# Minibinder substitutions against an Xre/MbcA/ParS-like antitoxin

The target was an antitoxin Xre/MbcA/ParS-like toxin-binding domain-containing protein from Pseudomonadaceae.

Target sequence: MLSGIQADDYRQRRARLLGLPEHATDVDVHSHIINGIPVAHLATLLSNGDINAHACEQVTPALGQKQRPTDRITAPDASSDNRLSADESDRLFRVVHAIVVAEILFGSRDKAQRWLSKPKDRFSGNSPIQMLTSTAGAWLVQELLTQLAEGFVL

Starting minibinder: SEANRKFLKEVLPAAQRLYRLLLQSVKERKKSKKGKKKGKKLRKKVYRHAKVYLDLLKDFFDDEDAKNPDVKALVAFLKEIERSVKKESRKD

All structures and binding effects described here came from computational prediction rather than measurement.

## The binder's first two helices

Scoring of R17F placed its predicted binding below that of the starting design, which remained the template. The substitution traded a positive charge on helix 1 for an aromatic ring. Neither binder could be placed reliably on the target, so there were no contacts to explain the drop.

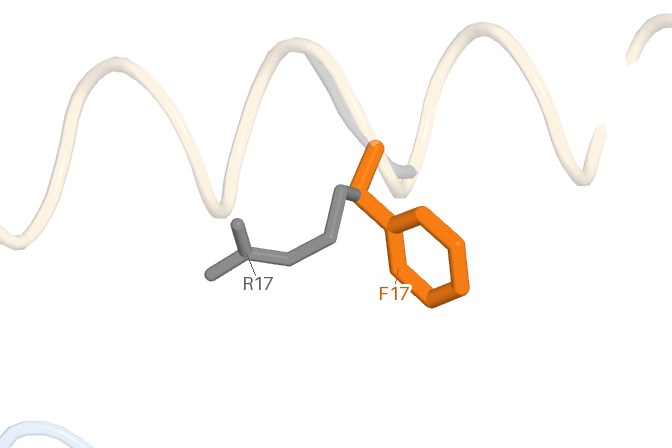
R17F, with the old binder overlaid on the new pose, the old side chain gray and the new one orange; no target residue (blue in other close-ups) is near enough to draw. Each close-up shows one of several predicted models, with close polar atoms joined by dashes; the text goes by what most predictions agree on, which may be fewer bonds.

The A3N+L21I+F60Q mutant was predicted to lose affinity and was set aside. It also lacked a dependable binding mode. Replacing an aromatic ring on helix 2 with a polar amide may have removed useful hydrophobic surface, but the three effects could not be separated.

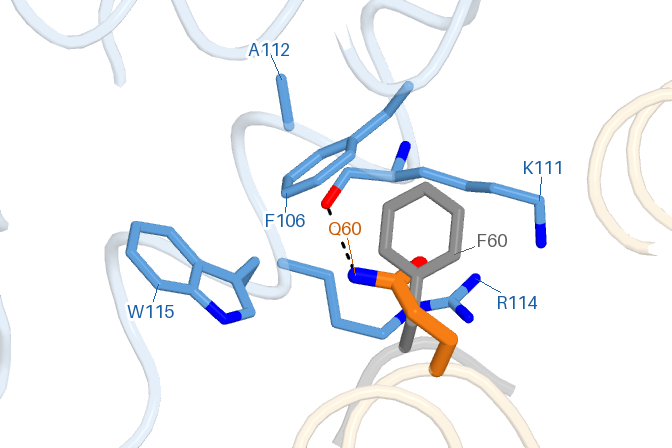
F60Q with target F106, K111, A112, R114 and W115.

In E10R+R48M, modelled recognition of the target improved, and this mutant became the template. The binder now had a defined position. Its R10 hydrogen-bonded to the backbone of target I104 and L105 and lay against L105 and F152, while M48 on helix 2 rested on target Q147. Arginine can donate hydrogen bonds to backbone carbonyls, which a glutamate carboxylate cannot, and methionine offers flexible, uncharged packing. Either or both may have helped.

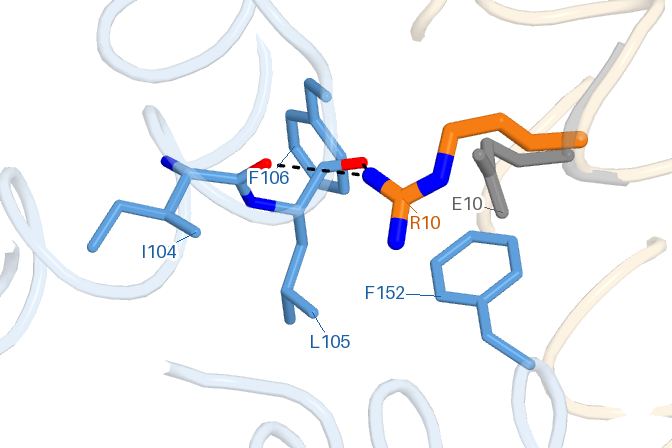
E10R with target I104, L105, F106 and F152.

## Around the target's W115 and nearby lysines

V11I+L56A+F60Y ranked above the template in predicted binding, and all three substitutions were carried forward. Binder I11 met target F152, as valine had. L56 had pressed against target F106, W115 and L148, whereas A56 only grazed the last two. Y60 kept the old ring's contacts with target F106 and K111, and added hydrogen bonds to the F106 backbone and, through its own backbone, to R114. Binder V52 lost touch with target L144. Relief of crowding at position 56 or the new hydrogen bonds could have accounted for the gain.

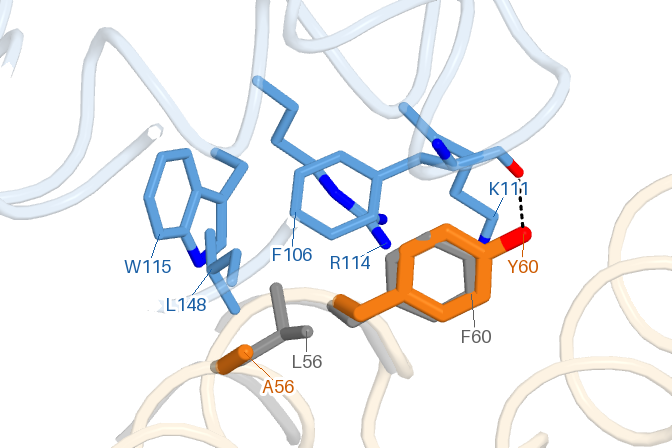
F60Y and L56A with target F106, K111, R114, W115 and L148.

The D59E mutant lost computed affinity, so the template kept aspartate. Both acids formed a salt bridge with target K120, but the longer glutamate left target K118 to contact and hydrogen-bond with W115. Binder R17 also picked up target L154. These contacts did not clearly explain the loss, and an extra hydrogen bond was no guarantee of improvement.

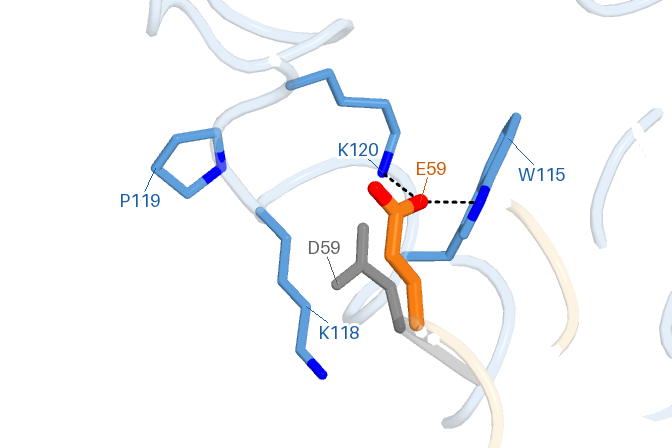
D59E with target W115, K118, P119 and K120.

With I11M+V52L, predicted recognition was poorer than in the template. Both positions kept their target partners: F152 for M11, and Q147 and L148 for L52. Binder R17 gained contact with target L154, but binder H49 no longer lay against target Q147 and E150. Leucine, a helical turn from H49, may have disturbed it, although the methionine could equally have contributed.

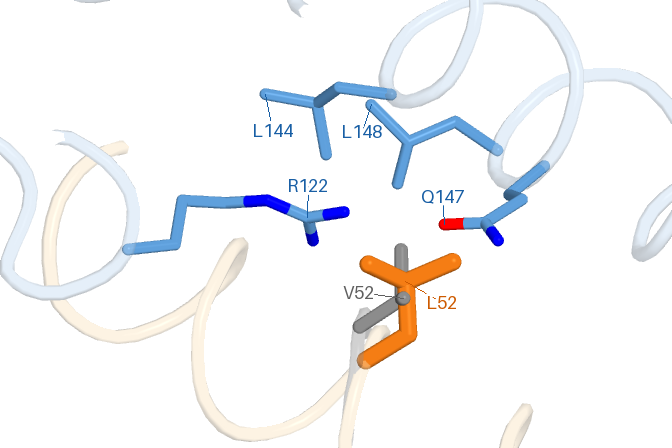
V52L with target R122, L144, Q147 and L148.

Scoring put D65E above the template in predicted binding, and it was kept. This helix 3 position formed a salt bridge with target K111 both before and after, while binder R10 lost its packing against target L105. Glutamate's extra methylene perhaps let the charges meet with less strain, though the contacts alone did not show why it did better.

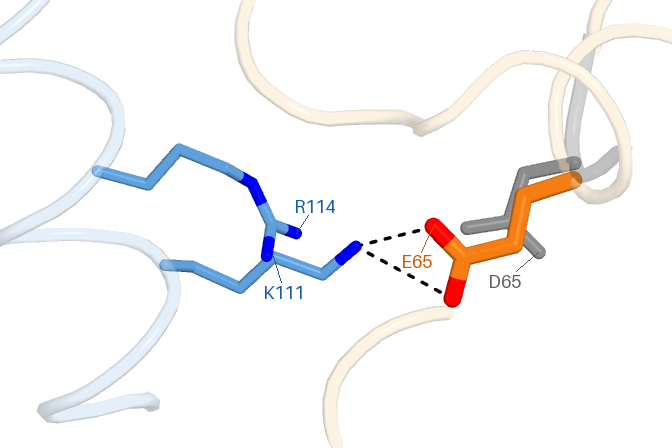
D65E with target K111 and R114.

## The target's C-terminal stretch and K120 loop

The Y53F mutant showed a large gain in predicted affinity and became the template. On binder helix 2, tyrosine had sat against target L148, G151 and F152 and hydrogen-bonded to their backbone. Phenylalanine kept that packing without the hydroxyl. Nearby, binder D55 gained a hydrogen bond to target W115, and binder A56 reached target F106. A plausible reading was that the hydroxyl cost more to bury in this largely nonpolar patch than its bonds repaid, and that removing it let the helix seat better.

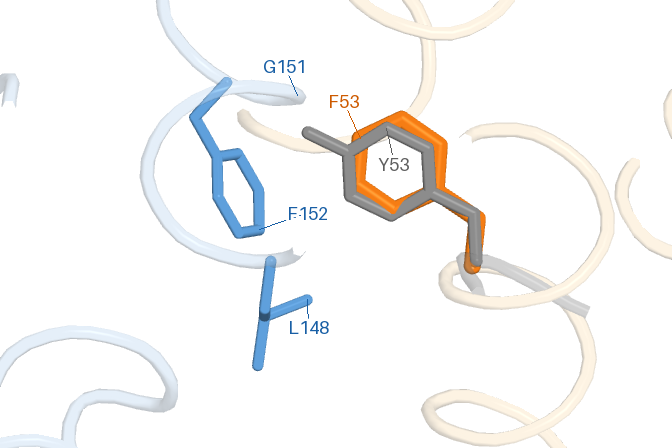
Y53F with target L148, G151 and F152.

In D59Q, computed recognition was about equal to that of the template, which was retained. Glutamine still lay against target W115 and K118, but the salt bridge to target K120 became a neutral hydrogen bond, and a backbone hydrogen bond to R114 disappeared. The charge therefore seemed dispensable. Since glutamine is about as long as glutamate, length alone was unlikely to explain the earlier D59E result.

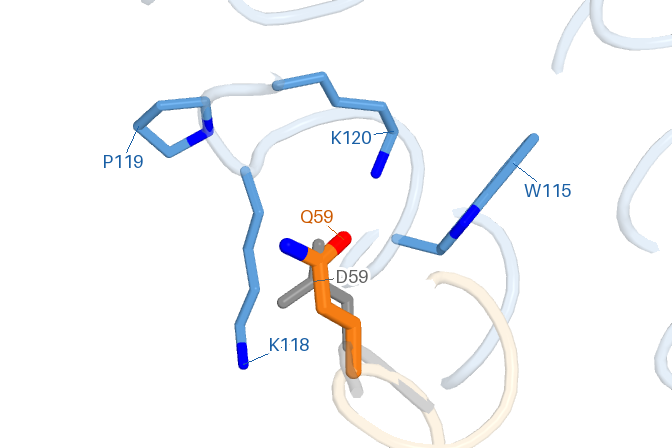
D59Q with target W115, K118, P119 and K120.

L21W came out roughly level with the template in predicted binding and was not adopted. Leucine on helix 1 had rested against target L154, which tryptophan only brushed, and binder A14 lost contact with target F152. The position appeared to lie at the rim, where extra bulk was tolerated but found little to cover.

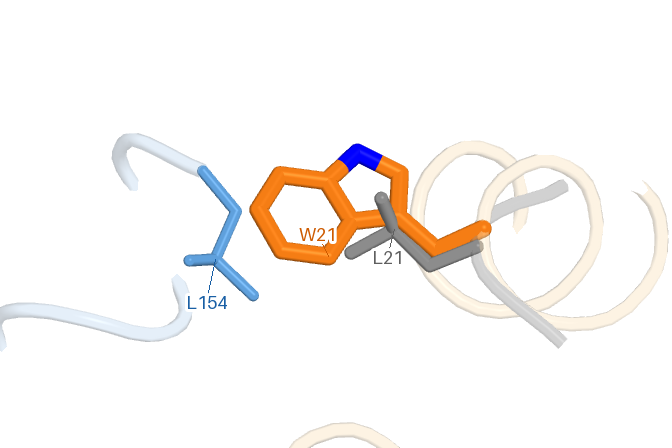
L21W with target L154.

The H49R mutant suffered a large loss of predicted affinity. Histidine had hydrogen-bonded to the backbone of target Q147 and nestled among Q147, E150, G151 and L154, of which arginine kept only L154. Binder D55 gave up its bonds to target W115 and K120 for a salt bridge with R122, and binder A14 left target F152. New contacts from binder A56 to target W115 and L148 did not compensate. The compact ring probably fitted a site that a long, charged chain could not, even with an acidic residue nearby.

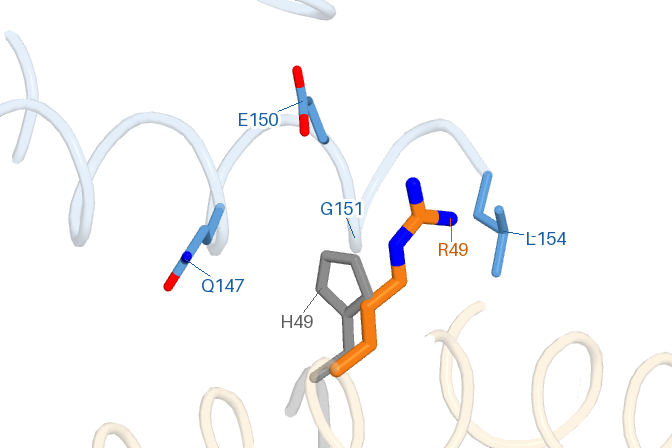
H49R with target Q147, E150, G151 and L154.

## Facing the target's aromatic residues

In A14Y+A56G+K58S, modelled recognition was far poorer than in the template. Binder A14 had touched target F152, whereas Y14 met G151. G56 exchanged packing against target F106 for a backbone hydrogen bond to W115, and S58 lost lysine's faint contact with target P119. Binder V52 also left target L144, and binder D55 lost its bonds to W115 and K120. Tyrosine may have been too bulky, or glycine may have loosened helix 2, but neither was tested alone.

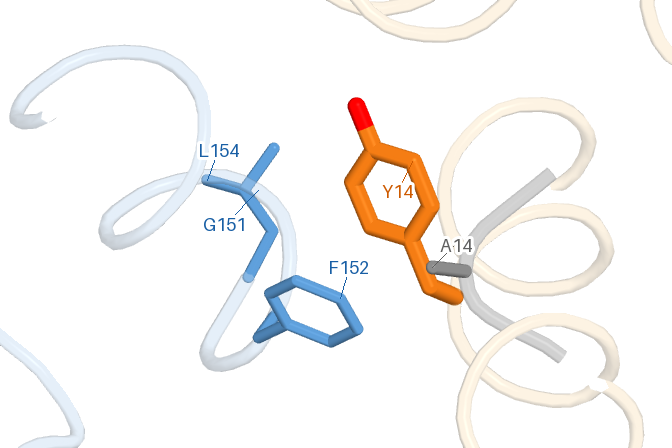
A14Y with target G151, F152 and L154.

Scoring left R17E+A56Q+D59E below the template in predicted binding. Binder E17 touched target L154, as L18 now did, but lacked arginine's hydrogen bond to its backbone. Q56 left target F106 for L148 and W115, hydrogen-bonding to the latter, and E59 kept only the salt bridge with target K120. Binder V52 and D55 suffered the same losses as in the previous mutant. D59E had already been unfavorable alone, so the share of the other two was uncertain.

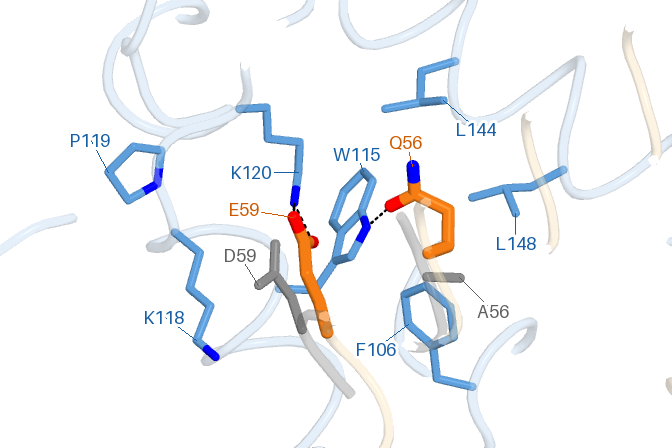
D59E and A56Q with target F106, W115, K118, P119, K120, L144 and L148.

The V52I+Y60F mutant roughly kept its predicted affinity, leaving the template unchanged. Like valine, I52 contacted target L144, Q147 and L148. F60 preserved the packing against target F106 and K111 and the backbone hydrogen bond to K111. Unless the two effects cancelled, the ring at position 60 mattered more than its hydroxyl.

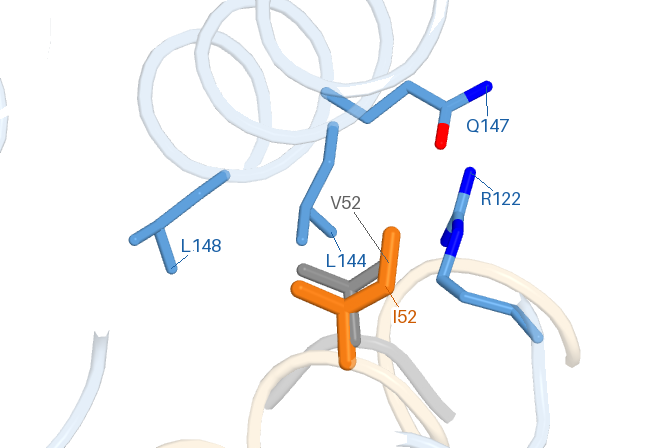
V52I with target R122, L144, Q147 and L148.

For A56W+K58L, recognition was predicted to be poorer than in the template. Where alanine had touched only target F106, tryptophan also reached W115, L148 and F152. Its binder neighbors lost ground, however: F7 left target F106, F53 left target L148, and D55 lost its hydrogen bond to target W115. L58 made no lasting contact, where lysine had skimmed target P119. The large indole seemed to win its contacts by displacing others.

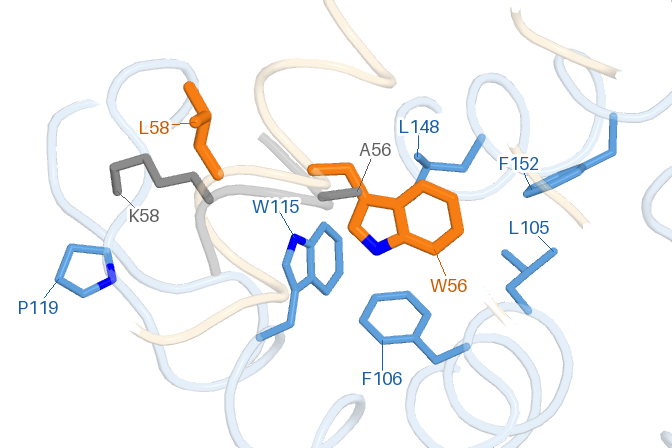
A56W and K58L with target L105, F106, W115, P119, L148 and F152.

## The whole interface

The best design was E10R+V11I+R48M+Y53F+L56A+F60Y+D65E, which ranked far above the start in predicted binding and had a confidently modelled interface.

Final sequence: SEANRKFLKRILPAAQRLYRLLLQSVKERKKSKKGKKKGKKLRKKVYMHAKVFLDALKDYFDDEEAKNPDVKALVAFLKEIERSVKKESRKD

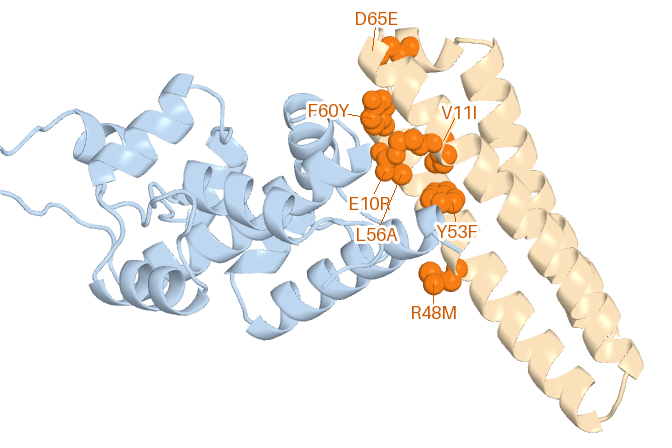
The final complex, with the target pale blue, the binder pale orange and side chains that differ from the start as orange spheres.

The predictions favored a closely fitted, mostly nonpolar face on binder helix 2. The clearest preferences were for a hydroxyl-free F53 against target L148, G151 and F152, and a compact H49 beside target Q147. Combined mutants suggested alanine at binder position 56, a beta-branched residue at 52 and an aromatic ring at 60, with M48 covering target Q147.

On helix 1, the favored arrangement put binder F7 against target F106, and I11 and a small A14 against target F152, while R10 and R17 hydrogen-bonded to the target backbone. Polar residues met the target's lysines: glutamate at binder position 65 for K111, and D55 plus aspartate or glutamine at 59 for K120.

The predictions argued against arginine at binder position 49, tyrosine at 53 and glutamate at 59. Less certainly, they also disfavored bulk at 14, and either glycine or a large side chain at 56.